# A minibinder against a Nocardioides thioesterase

The target was a PaaI family thioesterase from Nocardioides.

Target sequence: MTTEVSDELVGWFNALPISELLGLRCVEVRSDGALVEVHVQDCHRNPDGHVSGAVIAGAADVAAGIAVTGATGQDSATGDLSVHFLAPARSGPLRVEVEILRRGRRTCVPQVKVFDGTGRLCAAATGTWMLRDQPIEVG

The starting design was a helical minibinder of 73 residues: SQNEKEAGELNLFAFLLRIKVKKHTGPLAEEAVRIVDAVRELTRDDDQTRERVDEARALAEEALRLYEEILAQ

The predicted pose of the binder on its target:
């Protein structure tokens, strides 16, 4: 497997408008997961300075999406996502680790863990992505 | 399992190779696309056997050889 084509997929993700809005940077895509960072900006913070739960939930959803893309090569949509907020996220970058738990013919199940810049687990999520038969177009 | 892991890796390989092959036209490119699509179908989910993974690996190797031939043109 060549690194050059994997870099193309990462570049495509990083350029998505939602990735720019949420401060996301995909570090790695594997056949069984992905690593995404949230480069936290002032607009992502609540008045108390913690990273918004909305940003964390959005990051989990989008990061799970790129992991599903790497695992399946298929277009997909979020079917459901449950997020558990476990601790305040203070310092960035946040580290969003995705593991693919199951690849089915019509669904893909990721598990997401979100860590803040100190390494503390701040959120965990899981859900089901609905797969389409179409290959995803990159580029 | 090892079969699931290899199938996932072959699936990703075929997905990425398809992107490269689709930039070309002609009979070799059309054949390479058919072969990578067969690899992806064989490796599409976690329900895998050693025999299916072996078949997918052989097809992936053939698709790569075709792509190398395309580049040599």
């Amino acid at each position: 497997m060549t690194t050059e084509v994997s870099d193309e997929l990462v570049g495509w993700f990083n350029a998505l408008p939602i990735s720019e809005l949420l401060g996301l940077r995909c570090v790695e895509v594997r056949s069984d997961g992905a690593l995404v960072e949230v480069h936290v900006q002032d607009c992502h913070r609540n008045p108390d300075g913690h990273v918004s739960g909305a940003v964390i939930a959005g990051a989990a959803d989008v990061a799970a999406g790129i992991a599903v893309t790497g695992a399946t090569g298929q277009d997909s949509a979020t079917g459901d996502l449950s997020v558990h907020f476990l601790a305040p996220a203070r310092s960035g970058p946040l580290r969003v680790e995705v593991e693919i738990l199951r690849r089915g013919r019509r669904t893909c199940v990721p598990q997401v863990k979100v860590f803040d810049g100190t390494g503390r687990l701040c959120a965990a999520a899981t859900g089901t992505w609905m797969l389409r038969d179409q290959p995803i177009e990159v580029g | 399992s090892q079969n699931e892991k290899e199938a996932g890796e072959l699936n990703l390989f075929a997905f990425l190779l398809r992107i490269k092959v689709k930039k070309h036209t002609g009979p070799l490119a059309e054949e390479a696309v058919r072969i990578v699509d067969a690899v992806r179908e064989l490796t599409r989910d976690d329900d895998q056997t050693r025999e299916r993974v072996d078949e997918a690996r052989a097809l992936a190797e053939e698709a790569l050889r075709l792509y190398e031939e395309i580049l040599a043109q």

On one side of the site, the target's N-terminal residues, V29 to S31 and T69 to G73 formed a surface bordered by its C-terminal tail. On the other lay a basic turn carrying R102, R103 and R105. The binder laid its first helix across the former, while the end of its second helix and the following loop met the latter.

All structures and changes in binding came from computation, not measurement. Each variant was made from the best design so far, the incumbent, and compared with it.

## The loop at the basic turn

The predicted change in binding for D to Q at position 46 was a decrease. The binder's D46 had formed salt bridges with the target's R102 and R103 and hydrogen bonds to the R103 backbone. Glutamine only rested against R103, which suggested that a carboxylate suited this pair of arginines better than a neutral amide. D46 stayed.

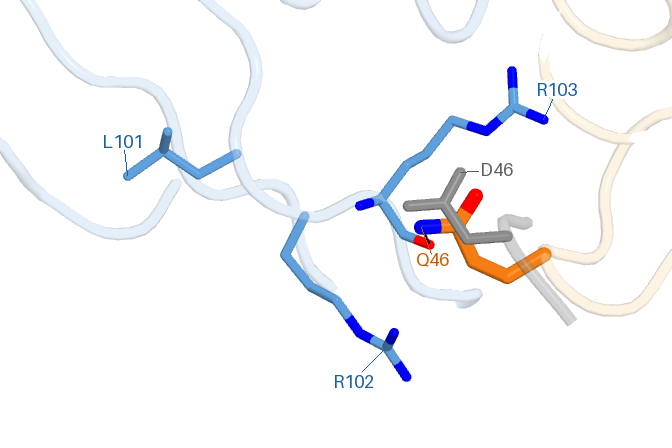
D to Q at position 46 beside the target's R102 and R103, with the old side chain gray, the new one orange and target residues blue. Dashes in these pictures mark polar contacts in a single prediction; the discussion ignores those that don't recur across predictions.

## Along the first helix

With G to Q at position 8, the complex was predicted to be looser than the incumbent's. Glycine had only grazed the target's S31 and R103. Glutamine packed against R103, and the binder's D47 gained a salt bridge to the target's R102, but binder residues L16 and K20 both lost the target's V5. The added bulk may have disturbed how the helix sat, and the mutation was dropped.

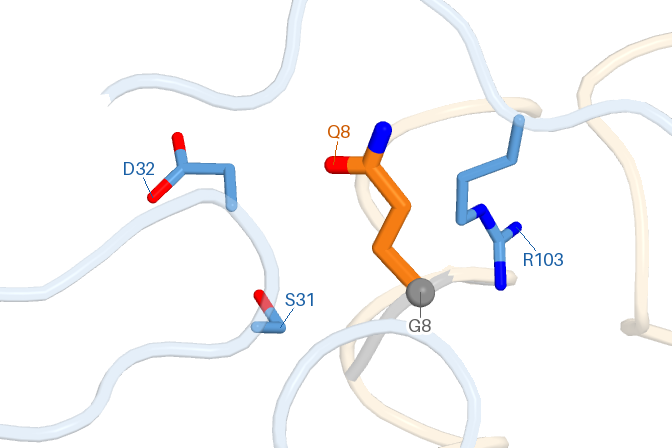
G to Q at position 8, with the target's S31, D32 and R103.

For F to P at position 13 together with I to K at position 35, predicted binding was down. F13 had rested on the target's M1, whereas proline just brushed its V5; position 35, in the second helix, had no steady target contact either way. The binder shifted, its L12 trading the target's S31 and G70 for V5 and G73. Proline might have distorted the first helix, but the effects could not be separated, and neither mutation was kept.

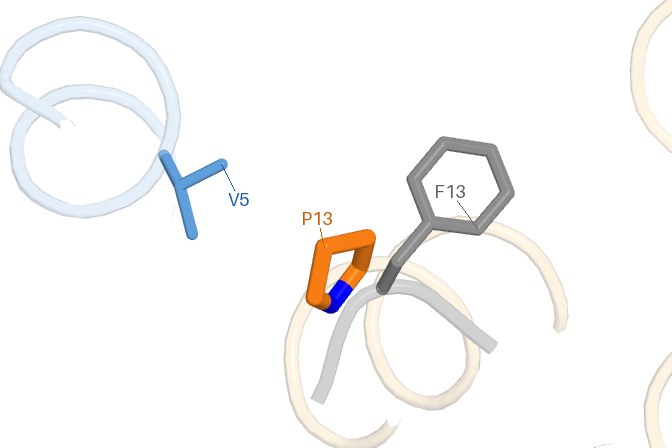
F to P at position 13 near the target's V5, with the old binder laid onto the new pose.

E to Q at position 9 produced essentially no change in predicted binding. Glutamate had lain at the fringe of the target's M1 and S31, and glutamine stayed marginally in reach of S31. The charge seemed to matter little here, and the incumbent stood.

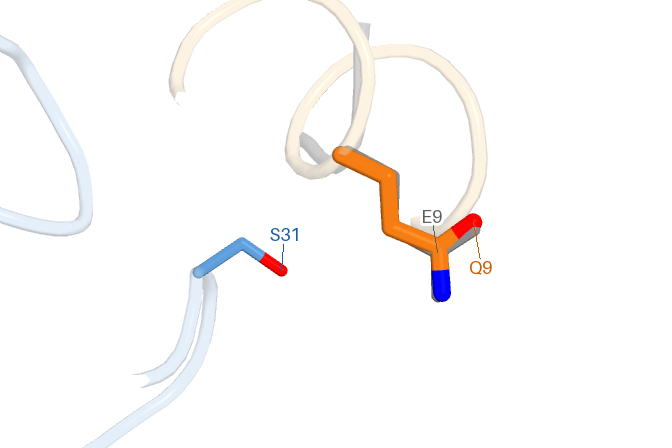
E to Q at position 9, with the target's S31.

The binder bearing N to E at position 11 was expected to form a far looser complex. Asparagine had lightly touched the target's A71, T72, G73 and R103, and the variant could not be placed with confidence. A longer, charged side chain may have fitted poorly against that stretch of backbone, although such light contacts did not explain so large a loss. N11 remained.

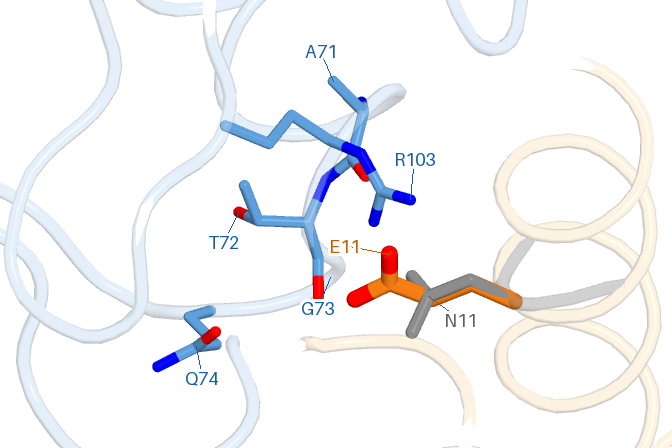
N to E at position 11, laid onto the earlier pose beside the target's A71 to Q74 and R103.

The call for F to P at position 13 with K to E at position 23 was that predicted binding fell sharply. F13 had packed against the target's M1 and K23 had sat near its E8, but no reliable arrangement emerged for the variant. A proline within the helix and an acid facing another acid were both plausible causes. The pair was discarded.

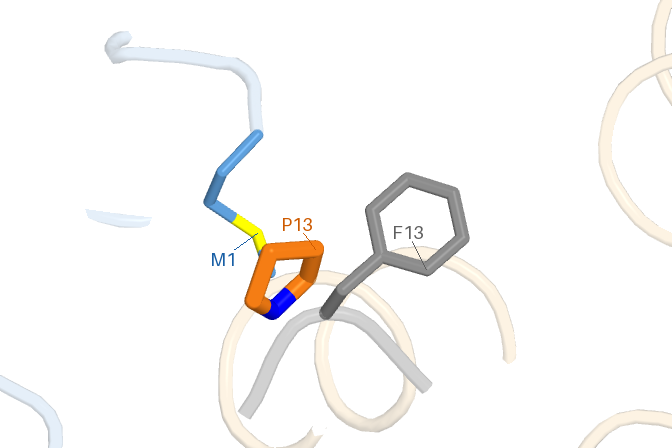
F to P at position 13, laid onto the earlier pose next to the target's M1.

The computed change in binding for L to Y at position 16 was negligible. Tyrosine kept leucine's packing against the target's M1 and V5 and added a hydrogen bond to the backbone of its G70. The pose shifted, however, taking the binder's L12 from the target's S31 and G70 toward A71 and T72. Gains and losses apparently balanced, and leucine stayed.

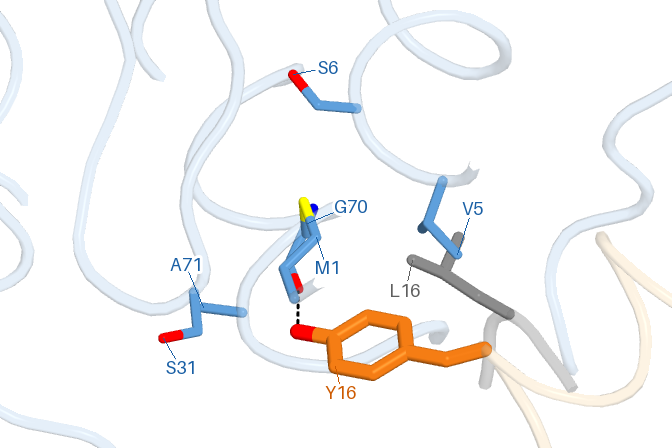
L to Y at position 16, with the target's M1, V5 and G70.

With L to I at position 12 and I to L at position 19, the modelled complex was much weaker than the incumbent's. L12 had nestled among the target's M1, R30, S31 and G70, and I19 had met its V138. Although the mutations only moved a branch in each side chain, the variant had no dependable pose and was set aside. Shape probably mattered at one or both positions.

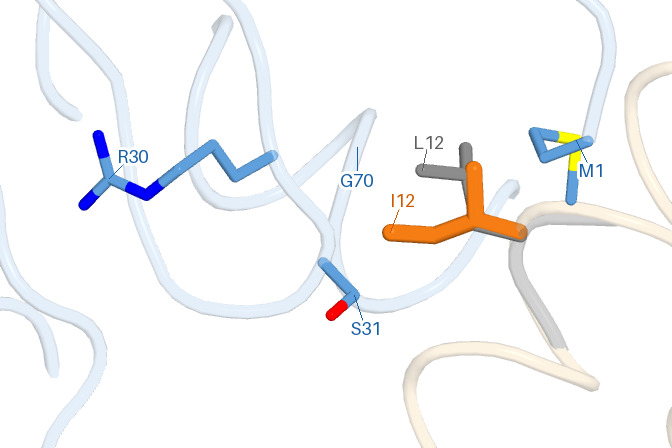
L to I at position 12, laid onto the earlier pose among the target's M1, R30, S31 and G70.

## The acids around the end of the second helix

For E to Q at position 41, predicted binding was flat. Glutamate had made a salt bridge with the target's R105, which glutamine scarcely reached. That bridge therefore looked dispensable, and the incumbent was unchanged.

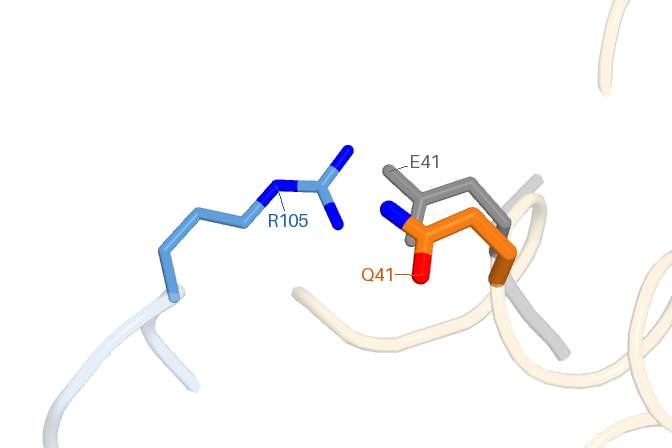
E to Q at position 41, with the target's R105.

E to T at position 41 combined with D to Y at position 46 gave a large predicted decrease in binding. Between them, the two acids had paired with the target's R102, R103 and R105; without them, the binder's placement was uncertain. The earlier glutamine variants pointed to position 46 as the likelier cause, though neither threonine nor tyrosine was tried alone. Both acids were retained.

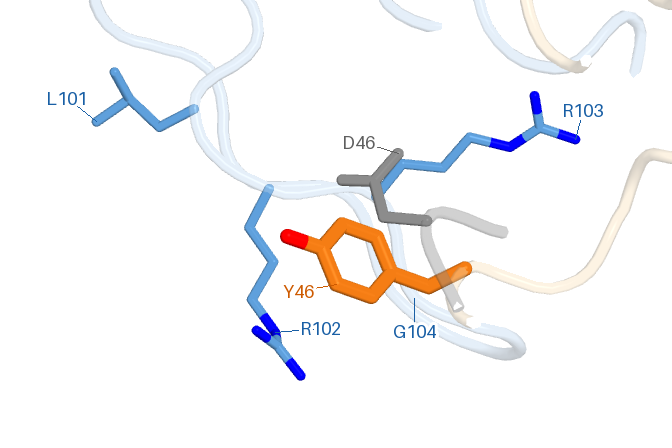
D to Y at position 46, with the target's L101 to G104.

## The hydrophobic face of the first helix

The complex carrying L to R at position 12 and F to Y at position 15 was predicted to be far looser. L12 had packed around the target's S31 and G70, and F15 against its L9, T69, G73 and I136. No trustworthy pose was found for the variant. Burying a charge or a hydroxyl in these places could have been costly, and neither mutation went forward.

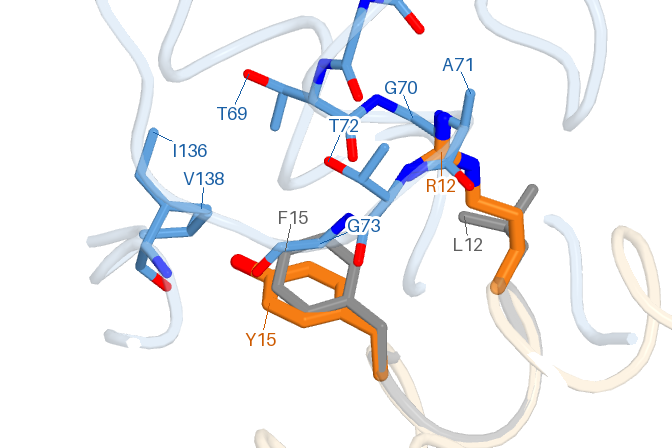
L to R at position 12 and F to Y at position 15, laid onto the earlier pose by the target's A67 to G73, I136 and V138.

For L to F at position 16, computed binding was down steeply. Leucine had lain against the target's M1 and V5, while the phenylalanine variant could not be confidently positioned. Size alone was no explanation, since tyrosine had been tolerated. Perhaps tyrosine's hydrogen bond to the target's G70 had compensated for an otherwise awkward ring. L16 was kept.

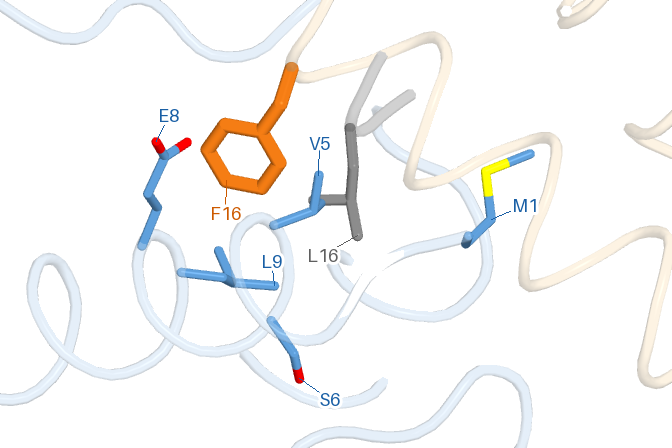
L to F at position 16, with the target's M1, V5, S6, E8 and L9.

The predicted change in binding for L to F at position 12 was an increase. Phenylalanine preserved the contacts with the target's R30, S31 and G70, and packed against V29 in place of M1. The broad, nonpolar ring presumably filled this space between strand and helix more fully than leucine had. This variant became the incumbent.

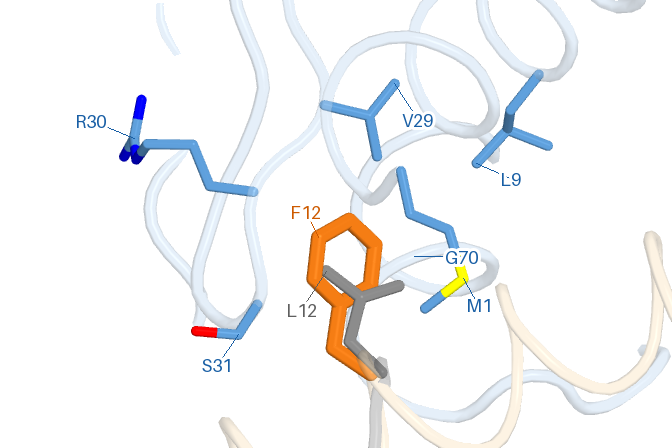
L to F at position 12, with the target's M1, V29, R30, S31 and G70.

## Around the edges of the two patches

With D to S at position 45, the modelled complex was about as tight as the new incumbent's. Serine gave up this loop residue's salt bridge to the target's R105 but still lay against G104 and R105. As at position 41, a single charge pair with that arginine seemed expendable. The mutation was not adopted.

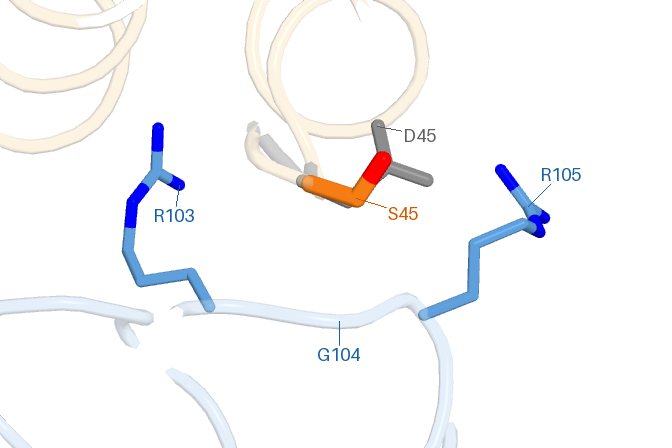
D to S at position 45, with the target's R103, G104 and R105.

The call for F to M at position 13 was that predicted binding held level. Methionine lost the ring's contact with the target's M1 and found no steady replacement. This suggested that the proline variants had suffered from something beyond the missing ring, such as helix strain or their accompanying mutations. F13 stayed.

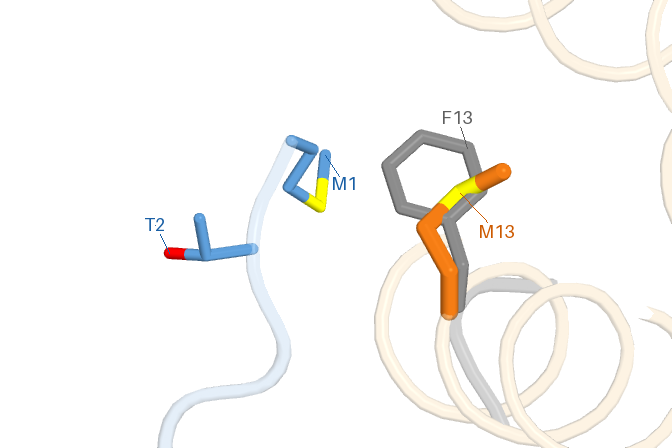
F to M at position 13, with the target's M1 and T2.

R to M at position 40 together with R to K at position 52 brought a large predicted increase in binding. In the second helix, R40 had hydrogen-bonded to the backbone of the target's G73 and leaned on its P135; methionine simply packed against G73. Nearby, the binder's R44 gained a hydrogen bond to the backbone of the target's R132, while the binder's D45 lost its bridge to the target's R105.

Position 52, in the third helix, had no steady target contact before or after. Removing a positive charge at position 40, near an arginine-rich surface, was thus an attractive explanation, but no variant isolated it. Both mutations joined F12 in the incumbent.

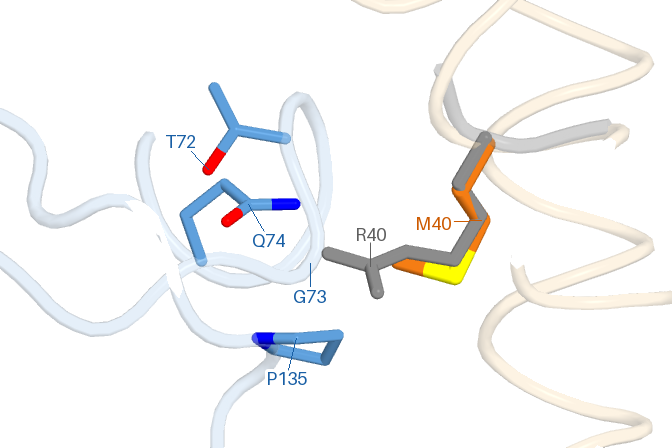
R to M at position 40, with the target's T72, G73, Q74 and P135.

## Beside the target's C-terminal tail

The binder bearing I to V at position 19 and K to Y at position 22 was predicted to form a much looser complex. Valine still met the target's V138, and tyrosine, like lysine, only skimmed its E137. Elsewhere, the binder's E4 lost a salt bridge to the target's R102, its F15 left V138, and its R44 lost a backbone hydrogen bond to the target's R103 while nearing the like-charged R106. These changes may have outweighed a restored salt bridge from the binder's D45, but the local contacts did not explain them. The incumbent stood.

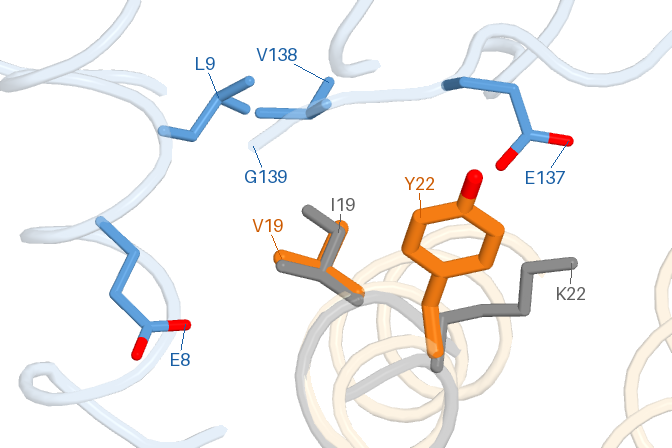
I to V at position 19 and K to Y at position 22, with the target's E137, V138 and G139.

## The whole interface

The best design carried L to F at position 12, R to M at position 40 and R to K at position 52. Its interface was confidently modelled, and its predicted binding was far better than that of the starting design.

Final sequence: SQNEKEAGELNFFAFLLRIKVKKHTGPLAEEAVRIVDAVMELTRDDDQTREKVDEARALAEEALRLYEEILAQ

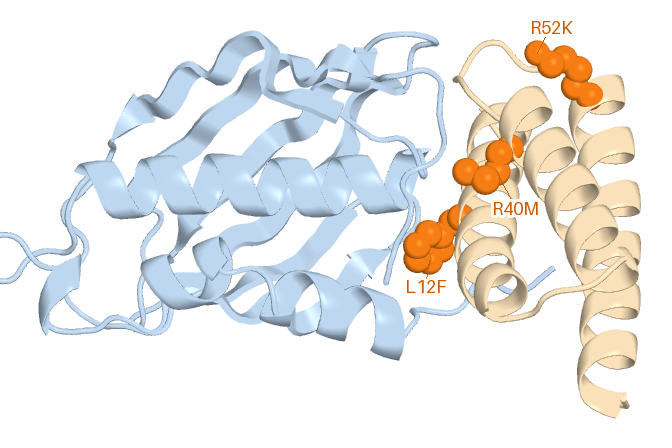
The final complex, with the target pale blue, the binder pale orange and the side chains that differ from the start as orange spheres.

The predictions favored a nonpolar face on the binder's first helix. Phenylalanine at position 12 covered the target's V29 to S31 and G70, supported by the binder's F15, L16 and I19 against the target's helices and tail. At the basic turn they favored aspartate at position 46, paired with the target's R102 and R103, alongside backbone hydrogen bonds from the binder's T43 and R44. Methionine at position 40 was favored over arginine, at least in company with lysine at position 52.

Binder positions 9, 13, 41 and 45 each tolerated a mild substitution, and position 16 accepted tyrosine. The predictions argued against removing the acid at 46, or placing glutamine at 8, glutamate at 11 or phenylalanine at 16. With less certainty, because these mutations came in pairs, they also disfavored proline at 13, added charge or polarity at 12 and 15, and reshaped aliphatic side chains at 12 and 19.